Variants of a minibinder against an Escherichia coli DUF559 domain-containing protein

Target sequence: MRDNCKNMIRKRYEHAGLTMYEKLKGVKLIRQYPVDVAGNKYFIDGYDPVNNVAVEIDESHHKRQVKSDAIRQKRIEDYLGCKFFRCAIS

Starting binder, 94 residues: QEIVFDLPTSRANLARSRRFIGAALRAELRDPAASAFGAGLGIEEVRVEPDGIELRVRGRRLRFAFDFIPESEAPDDDPRVYRNLILTFLASLQ

Backbone model:
Amino acid sequence: MRDNCKNMIRKRYEHAGLTMYEKLKGVKLIRQYPVDVAGNKYFIDGYDPVNNVAVEIDESHHKRQVKSDAIRQKRIEDYLGCKFFRCAIS
Amino acid sequence: QEIVFDLPTSRANLARSRRFIGAALRAELRDPAASAFGAGLGIEEVRVEPDGIELRVRGRRLRFAFDFIPESEAPDDDPRVYRNLILTFLASLQ
Repeated sequence: MRDNCKNMIRKRYEHAGLTMYEKLKGVKLIRQYPVDVAGNKYFIDGYDPVNNVAVEIDESHHKRQVKSDAIRQKRIEDYLGCKFFRCAIS
Repeated sequence: QEIVFDLPTSRANLARSRRFIGAALRAELRDPAASAFGAGLGIEEVRVEPDGIELRVRGRRLRFAFDFIPESEAPDDDPRVYRNLILTFLASLQ
């Protein structure tokens, strides 16, 4: 909870990227789309339910986060049958 | 018909952001064969203006308009971010 509040200042780039995706693809994204996979709660930055695409704007990675991000992505992909579109903005 | 994207930008970073985005788009226009994005981005025309950048991509007209925001609302502004966003999403149109 507290860490999420501290990261709200950086949401501007996420919003800009998701809005850019919407306008370029001609779709609507559901922001912070919740997914619960066997008790593991995740929130997708922007989800396109029409095309079943998870869109995420990635600011930075630590090496240890790379493993957990891969597990998260596979769980969401297996649960929704979706594709992932990631934009690294580092 | 032109698609407009509003890019909130601090005064301190407006010129740098415009310069970074403009340089990247002009490089893609000049030499698409050298693109890091496969067969290139399909850029046909780039026009850099004081308050934005206009371009034509595969017949589509796009404009990235810089909207001023106070420095207090952009404490972590990074002029490379919009460049990376624009390049990644233009590549996704292929």

The site combines a helical stretch of the target, from Ile9 to Lys25, with the strand and loop from Phe85 to Ser90. The binder covers it with strands 1 and 4, helix 2 and the loop before that helix. All structures and binding outcomes here are computed predictions, not assay results. Each variant is built on and compared with the reference, the best design so far.

1. P8W + D78Y has a predicted consequence for complex formation: a loss. Binder Pro8 packs against target Arg12 and makes a backbone hydrogen bond to it, whereas tryptophan lies against target His15. Binder Tyr78 trades a backbone hydrogen bond to target Tyr13 for packing. Target Arg12 also loses its bonds to binder Asp77 and Tyr82, and a new salt bridge from binder Glu73 apparently does not compensate.

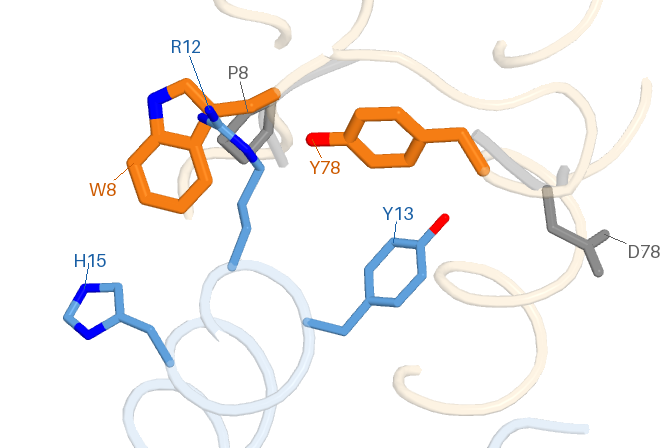
P8W + D78Y beside target Arg12, Tyr13 and His15, with old side chains gray, new ones orange and target residues blue. Throughout, dashed lines are the polar contacts of just the one model drawn; the description keeps to bonds found in a majority of the models.

2. F5Q + D76W + N84E + L85Q likely makes a far poorer binder than the reference, and no reliable complex emerges. Binder Phe5 normally covers target Met20, Lys23 and Leu24, while binder Leu85 meets target Gly17, Ile57 and Ile89. Polar glutamines plausibly suit neither of these largely apolar patches.

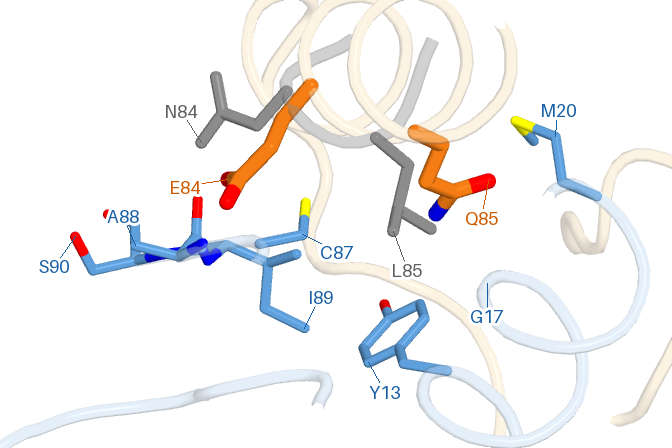
L85Q and N84E, overlaid on the earlier pose, near target Gly17, Cys87 and Ile89.

3. The computed outcome of V4Y + A74W + V81F + S92D is a large loss of binding, with no dependable placement. Phenylalanine may crowd the space binder Val81 fills against target Tyr13 and Ile89, and binder Asp92 could bring charge beside target Phe85. The four effects cannot be separated.

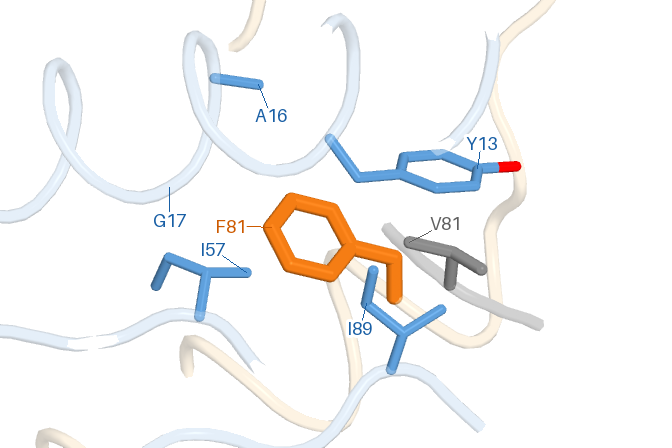
V81F with target Tyr13, Ala16 and Ile89.

4. The predicted effect of R60E + N84F + L85V + L93Y on binding is a steep reduction, leaving the docking uncertain. Binder Arg60 donates a hydrogen bond to the backbone of target Leu24, which glutamate cannot reproduce. The leucines that pack on the target from binder positions 85 and 93 also change shape.

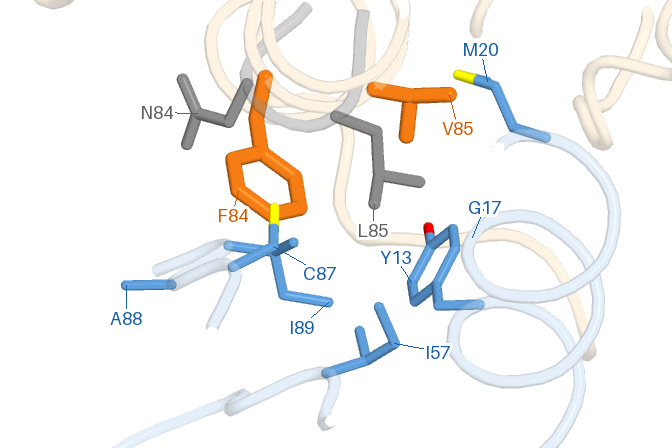
N84F and L85V, overlaid on the earlier pose, near target Gly17, Cys87 and Ile89.

5. The V4T + F37Y + F89L + A91E change increases predicted affinity, and this variant becomes the reference. Binder Leu89 keeps the phenylalanine's contacts with target Met20, Tyr21, Leu24 and Phe85 but gives up Gly17 and Cys87. Binder Thr4 retains the backbone hydrogen bond to target Lys23, and the other replacements make no lasting contact. Leucine may fit more comfortably, though the contacts alone do not explain the gain.

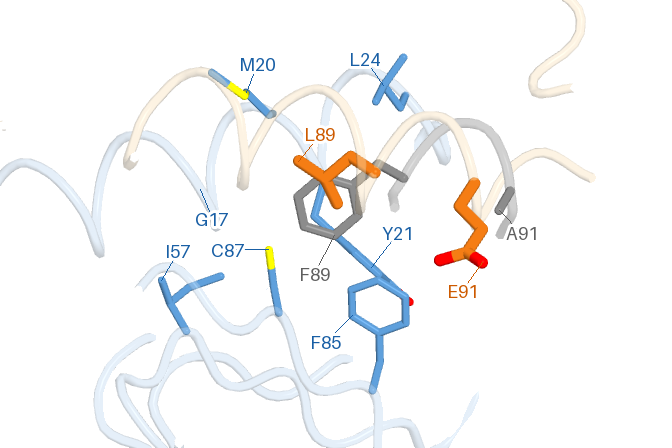
F89L and A91E, with target Met20, Tyr21, Leu24 and Phe85.

6. The modelled affinity conferred by L7D + P8Y + L85M + S92Q falls far below that of the reference. Binder Gln92 loses both hydrogen bonds that serine makes to target Lys25, and binder Thr4 loses its bond to target Lys23, perhaps loosening that end of the site. Binder Tyr8 only grazes target Arg12, while Met85 exchanges target Gly17 and Ile57 for Tyr13 and Ala16.

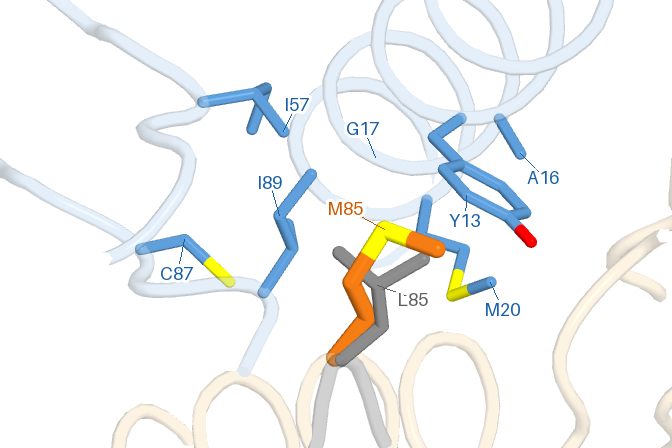
L85M among target Tyr13, Ala16, Met20 and Ile89.

7. For F5L + D78K + Y82L + L89F, the prediction for complex formation is a loss. The restored binder Phe89 touches more of the target, but binder Leu85 loses target Gly17 and Ile57, suggesting competition for space. Binder Lys78 forfeits the backbone hydrogen bond to target Tyr13. The new leucines keep their predecessors' partners.

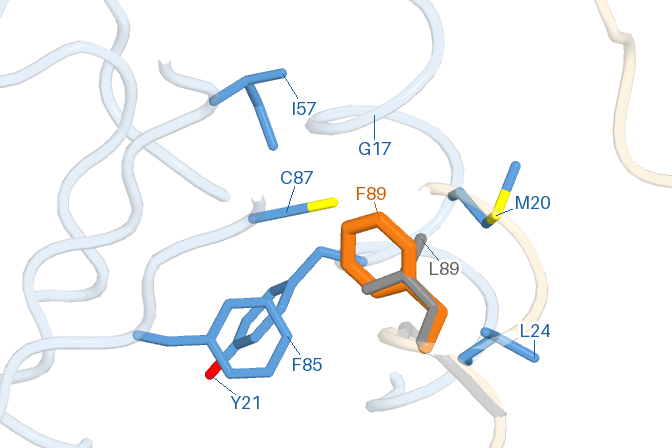
L89F among target Gly17, Met20, Tyr21 and Phe85.

8. F5Y + R60K is likely to bind much more weakly than the reference. Binder Tyr5 keeps its packing and adds a hydrogen bond to the backbone of target Leu24, while binder Lys60 loses arginine's bond to that backbone. The exchange looks unfavorable, perhaps because lysine is shorter or the hydroxyl is costly to bury.

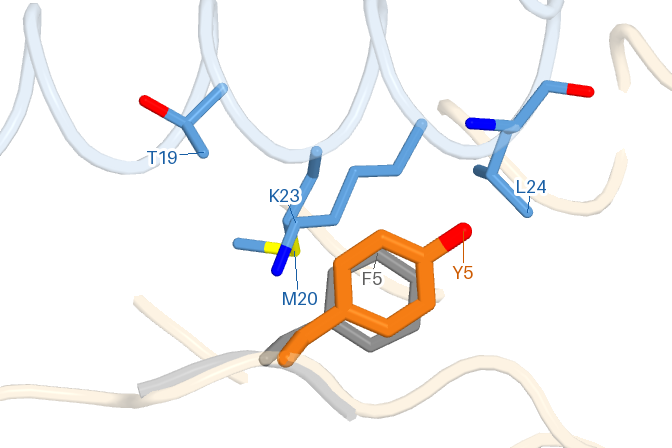
F5Y beside target Met20, Lys23 and Leu24.

9. The expected outcome of A65P + Y82F + T88S + S92A is a severe loss of binding, without a credible complex. Alanine at binder position 92 lacks the hydroxyl that bonds to target Lys25. Proline at 65, although clear of the target, could distort strand 4 by removing a backbone hydrogen-bond donor.

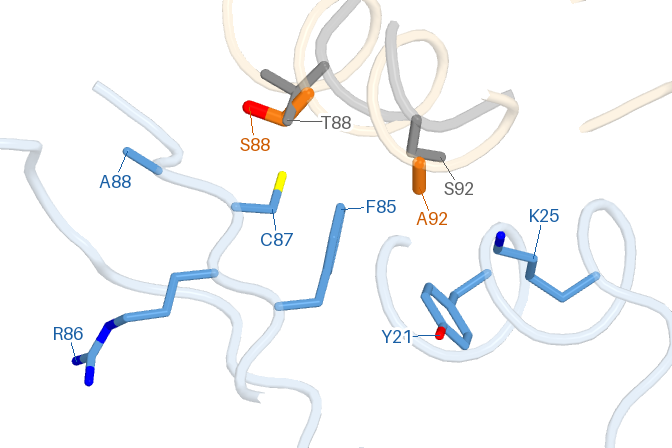
S92A and T88S near target Lys25, Phe85 and Cys87.

10. The computed effect of T4V + P8S + L62N + L85I is a large reduction in binding, and the binder finds no settled position. Asparagine replaces binder Leu62, an apolar partner of target Leu24. Isoleucine at 85 preserves hydrophobicity, but its branch near the backbone may suit helix 2 poorly.

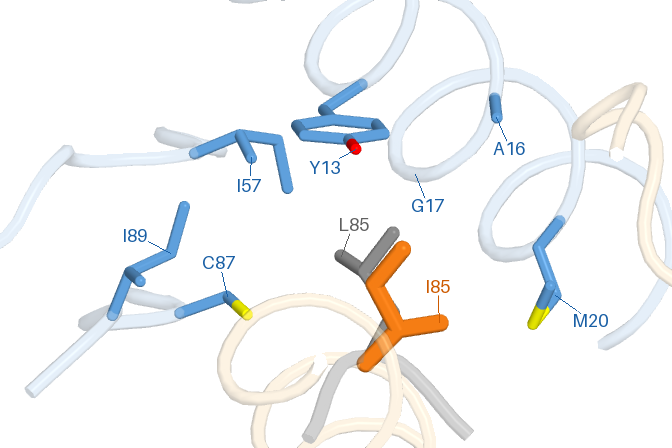
L85I among target Gly17, Met20, Ile57 and Ile89.

11. The F5Q + L89I change sharply decreases predicted affinity, with no trustworthy binding mode. Both binder positions normally pack on target Met20 and Leu24, so a polar residue at one and altered branching at the other may undermine the same patch.

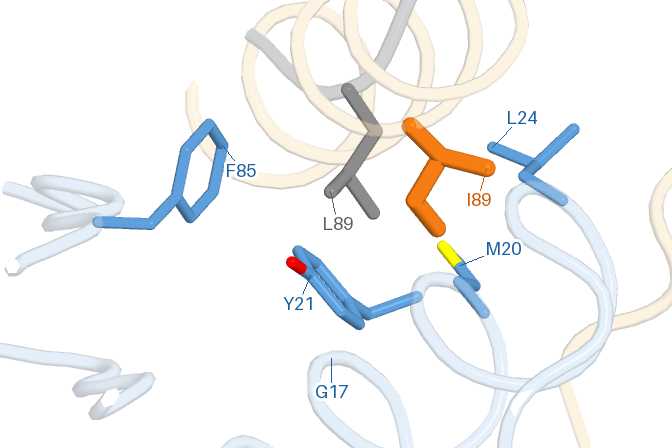
L89I, overlaid on the earlier pose, near target Met20, Tyr21 and Leu24.

12. The predicted affinity of F5L + T88S exceeds that of the reference, and both replacements carry forward. Binder Leu5 still covers target Met20, Lys23 and Leu24, while Ser88 only brushes target Cys87. Binder Leu7 now packs on target Met20, and Asp78 bonds to target Arg12 and Tyr13, although binder Asp77 and Ser92 each lose a hydrogen bond. Smaller side chains may permit better seating, but both appeared in losing variants, so context seems to matter.

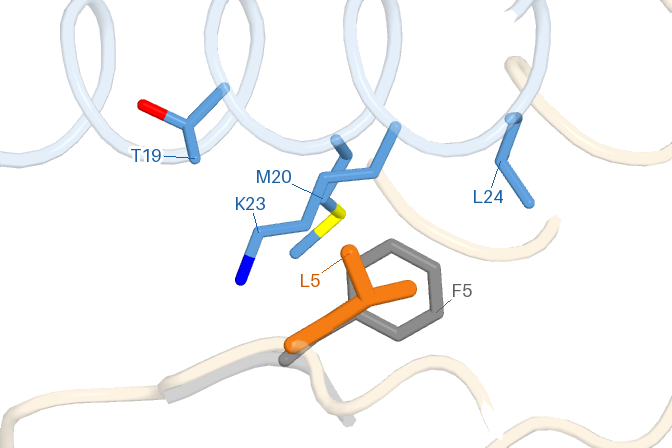
F5L beside target Met20, Lys23 and Leu24.

13. L5E + D77E + L85D + S88Q brings a heavy predicted loss in complex formation and cannot be placed reliably. Carboxylates replace binder Leu5 and Leu85, both of which pack on target Met20. Stripping water from those charges is probably expensive.

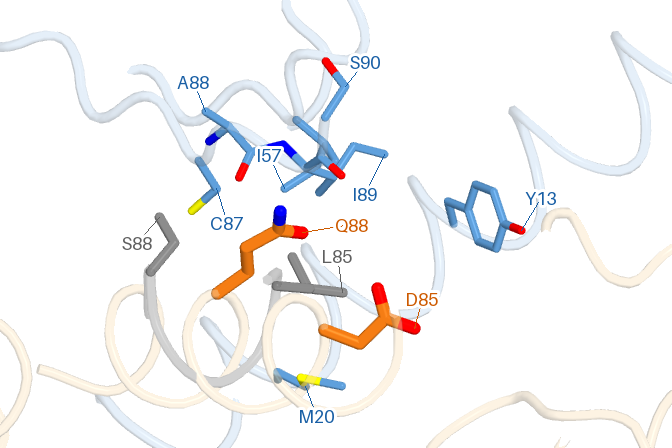
L85D and S88Q, overlaid on the earlier pose, near target Met20, Cys87 and Ile89.

14. R80A + L85Y is likely a far poorer binder, again without a convincing complex. Binder Arg80 hardly reaches the target, whereas Leu85 sits against target Ala16, Gly17, Met20 and Ile89. An oversized tyrosine is therefore the likelier cause.

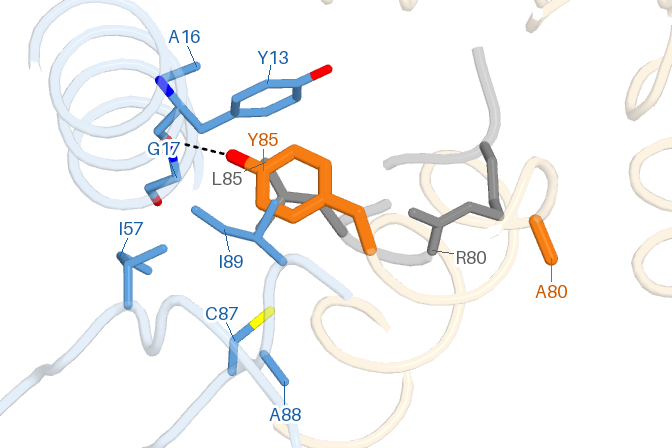
L85Y and R80A near target Ala16, Gly17 and Ile89.

15. The predicted outcome of T9F + S10P + G52A + Y82A is a gain in binding, giving a new reference. None of the new side chains steadily contacts the target, and binder Ala82 gives up tyrosine's contacts with target Arg12 and Tyr13. Binder Pro8 moves from target Arg12 onto Tyr13 and Ala16, and binder Asp67 gains a backbone hydrogen bond to that arginine. Removing the ring may allow this repacking, though the other replacements could contribute.

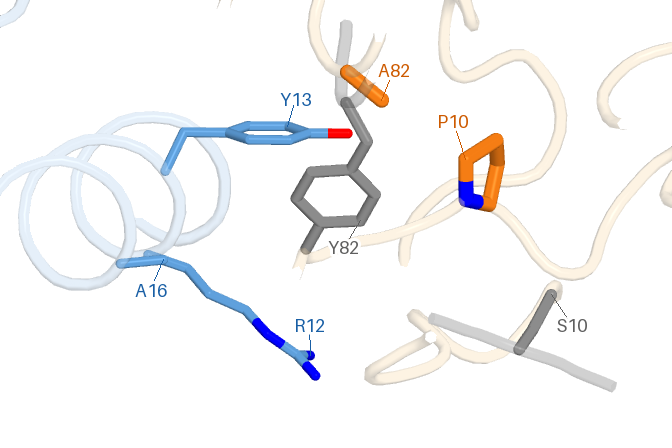
Y82A and S10P, with target Arg12, Tyr13 and Ala16.

16. The modelled effect of P8R + L62I + F64Y + E73L on binding is a marked reduction. The binder shifts, placing its Arg8 near target Lys23, where like charges probably repel. Binder positions 62 and 64 leave target Leu24 and Met20, and binder Thr4 and Leu5 lose their hold on target Lys23.

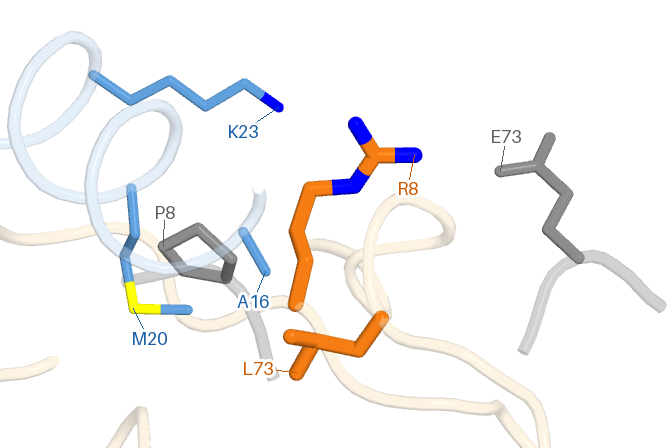
P8R and E73L near target Ala16, Met20 and Lys23, with the old binder overlaid on the new pose.

17. The R30A + F68S change decreases computed affinity. Binder position 30 is away from the interface, but Ser68 loses the backbone hydrogen bond to target Arg12, and neighboring binder Asp67 loses both its bonds to that arginine. Phenylalanine may help indirectly by holding strand 4 in position.

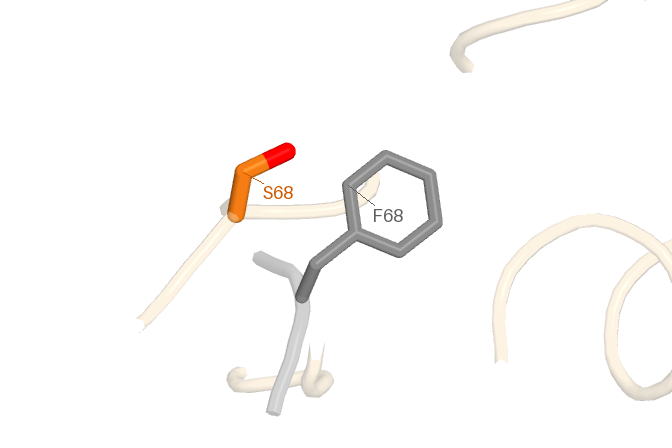
F68S, with no target residue close enough to be drawn.

18. The expected affinity of L5F + L29R + F68E + S88T trails the reference by a wide margin. Binder Phe5 regains target Leu24 and Thr88 stays on target Cys87, but binder positions 67 and 68 again release target Arg12, which pairs with binder Glu73 instead. Binder Arg29 makes no target contact and might disturb the fold.

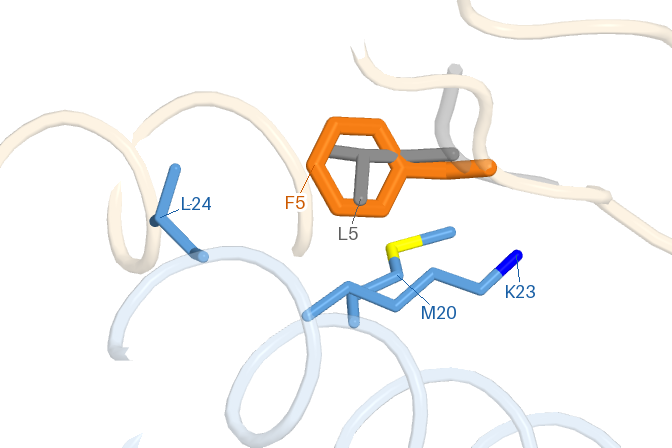
L5F beside target Met20, Lys23 and Leu24.

The best design is variant 15, which has a confidently modelled interface and far better predicted binding than the start. It carries V4T + F5L + T9F + S10P + F37Y + G52A + Y82A + T88S + F89L + A91E.

Final sequence: QEITLDLPFPRANLARSRRFIGAALRAELRDPAASAYGAGLGIEEVRVEPDAIELRVRGRRLRFAFDFIPESEAPDDDPRVARNLILSLLESLQ

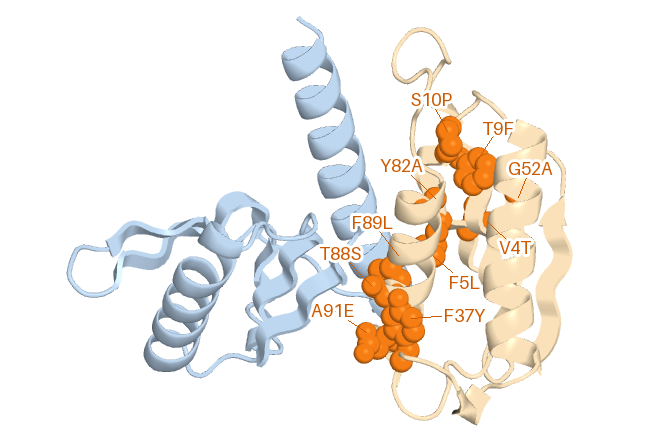
The final complex, with the target pale blue, the binder pale orange and side chains that differ from the start as orange spheres.

Because replacements came in groups, individual preferences remain inferences. The predictions favor an apolar core over target Met20, Tyr21, Leu24 and Ile89, built from binder leucines at 5, 62, 85 and 89 and supported by Leu7, Phe64 and Leu93. Leu85 looks especially demanding, since every variant altering it fares far worse. Near target Tyr13, they favor compact binder residues: Pro8, Val81 and Ala82.

At the edges, the favored arrangement has binder Asp67 and the Phe68 backbone holding target Arg12, and binder Asp77 bonding to target Tyr13. Target Lys23, Leu24 and Lys25 are held by the binder's Thr4 backbone, Arg60 and Ser92, respectively. The predictions argue against polar or charged groups in the core, extra bulk or altered branching at binder positions 85 and 89, and replacing Pro8, Arg60, Phe68 or Ser92.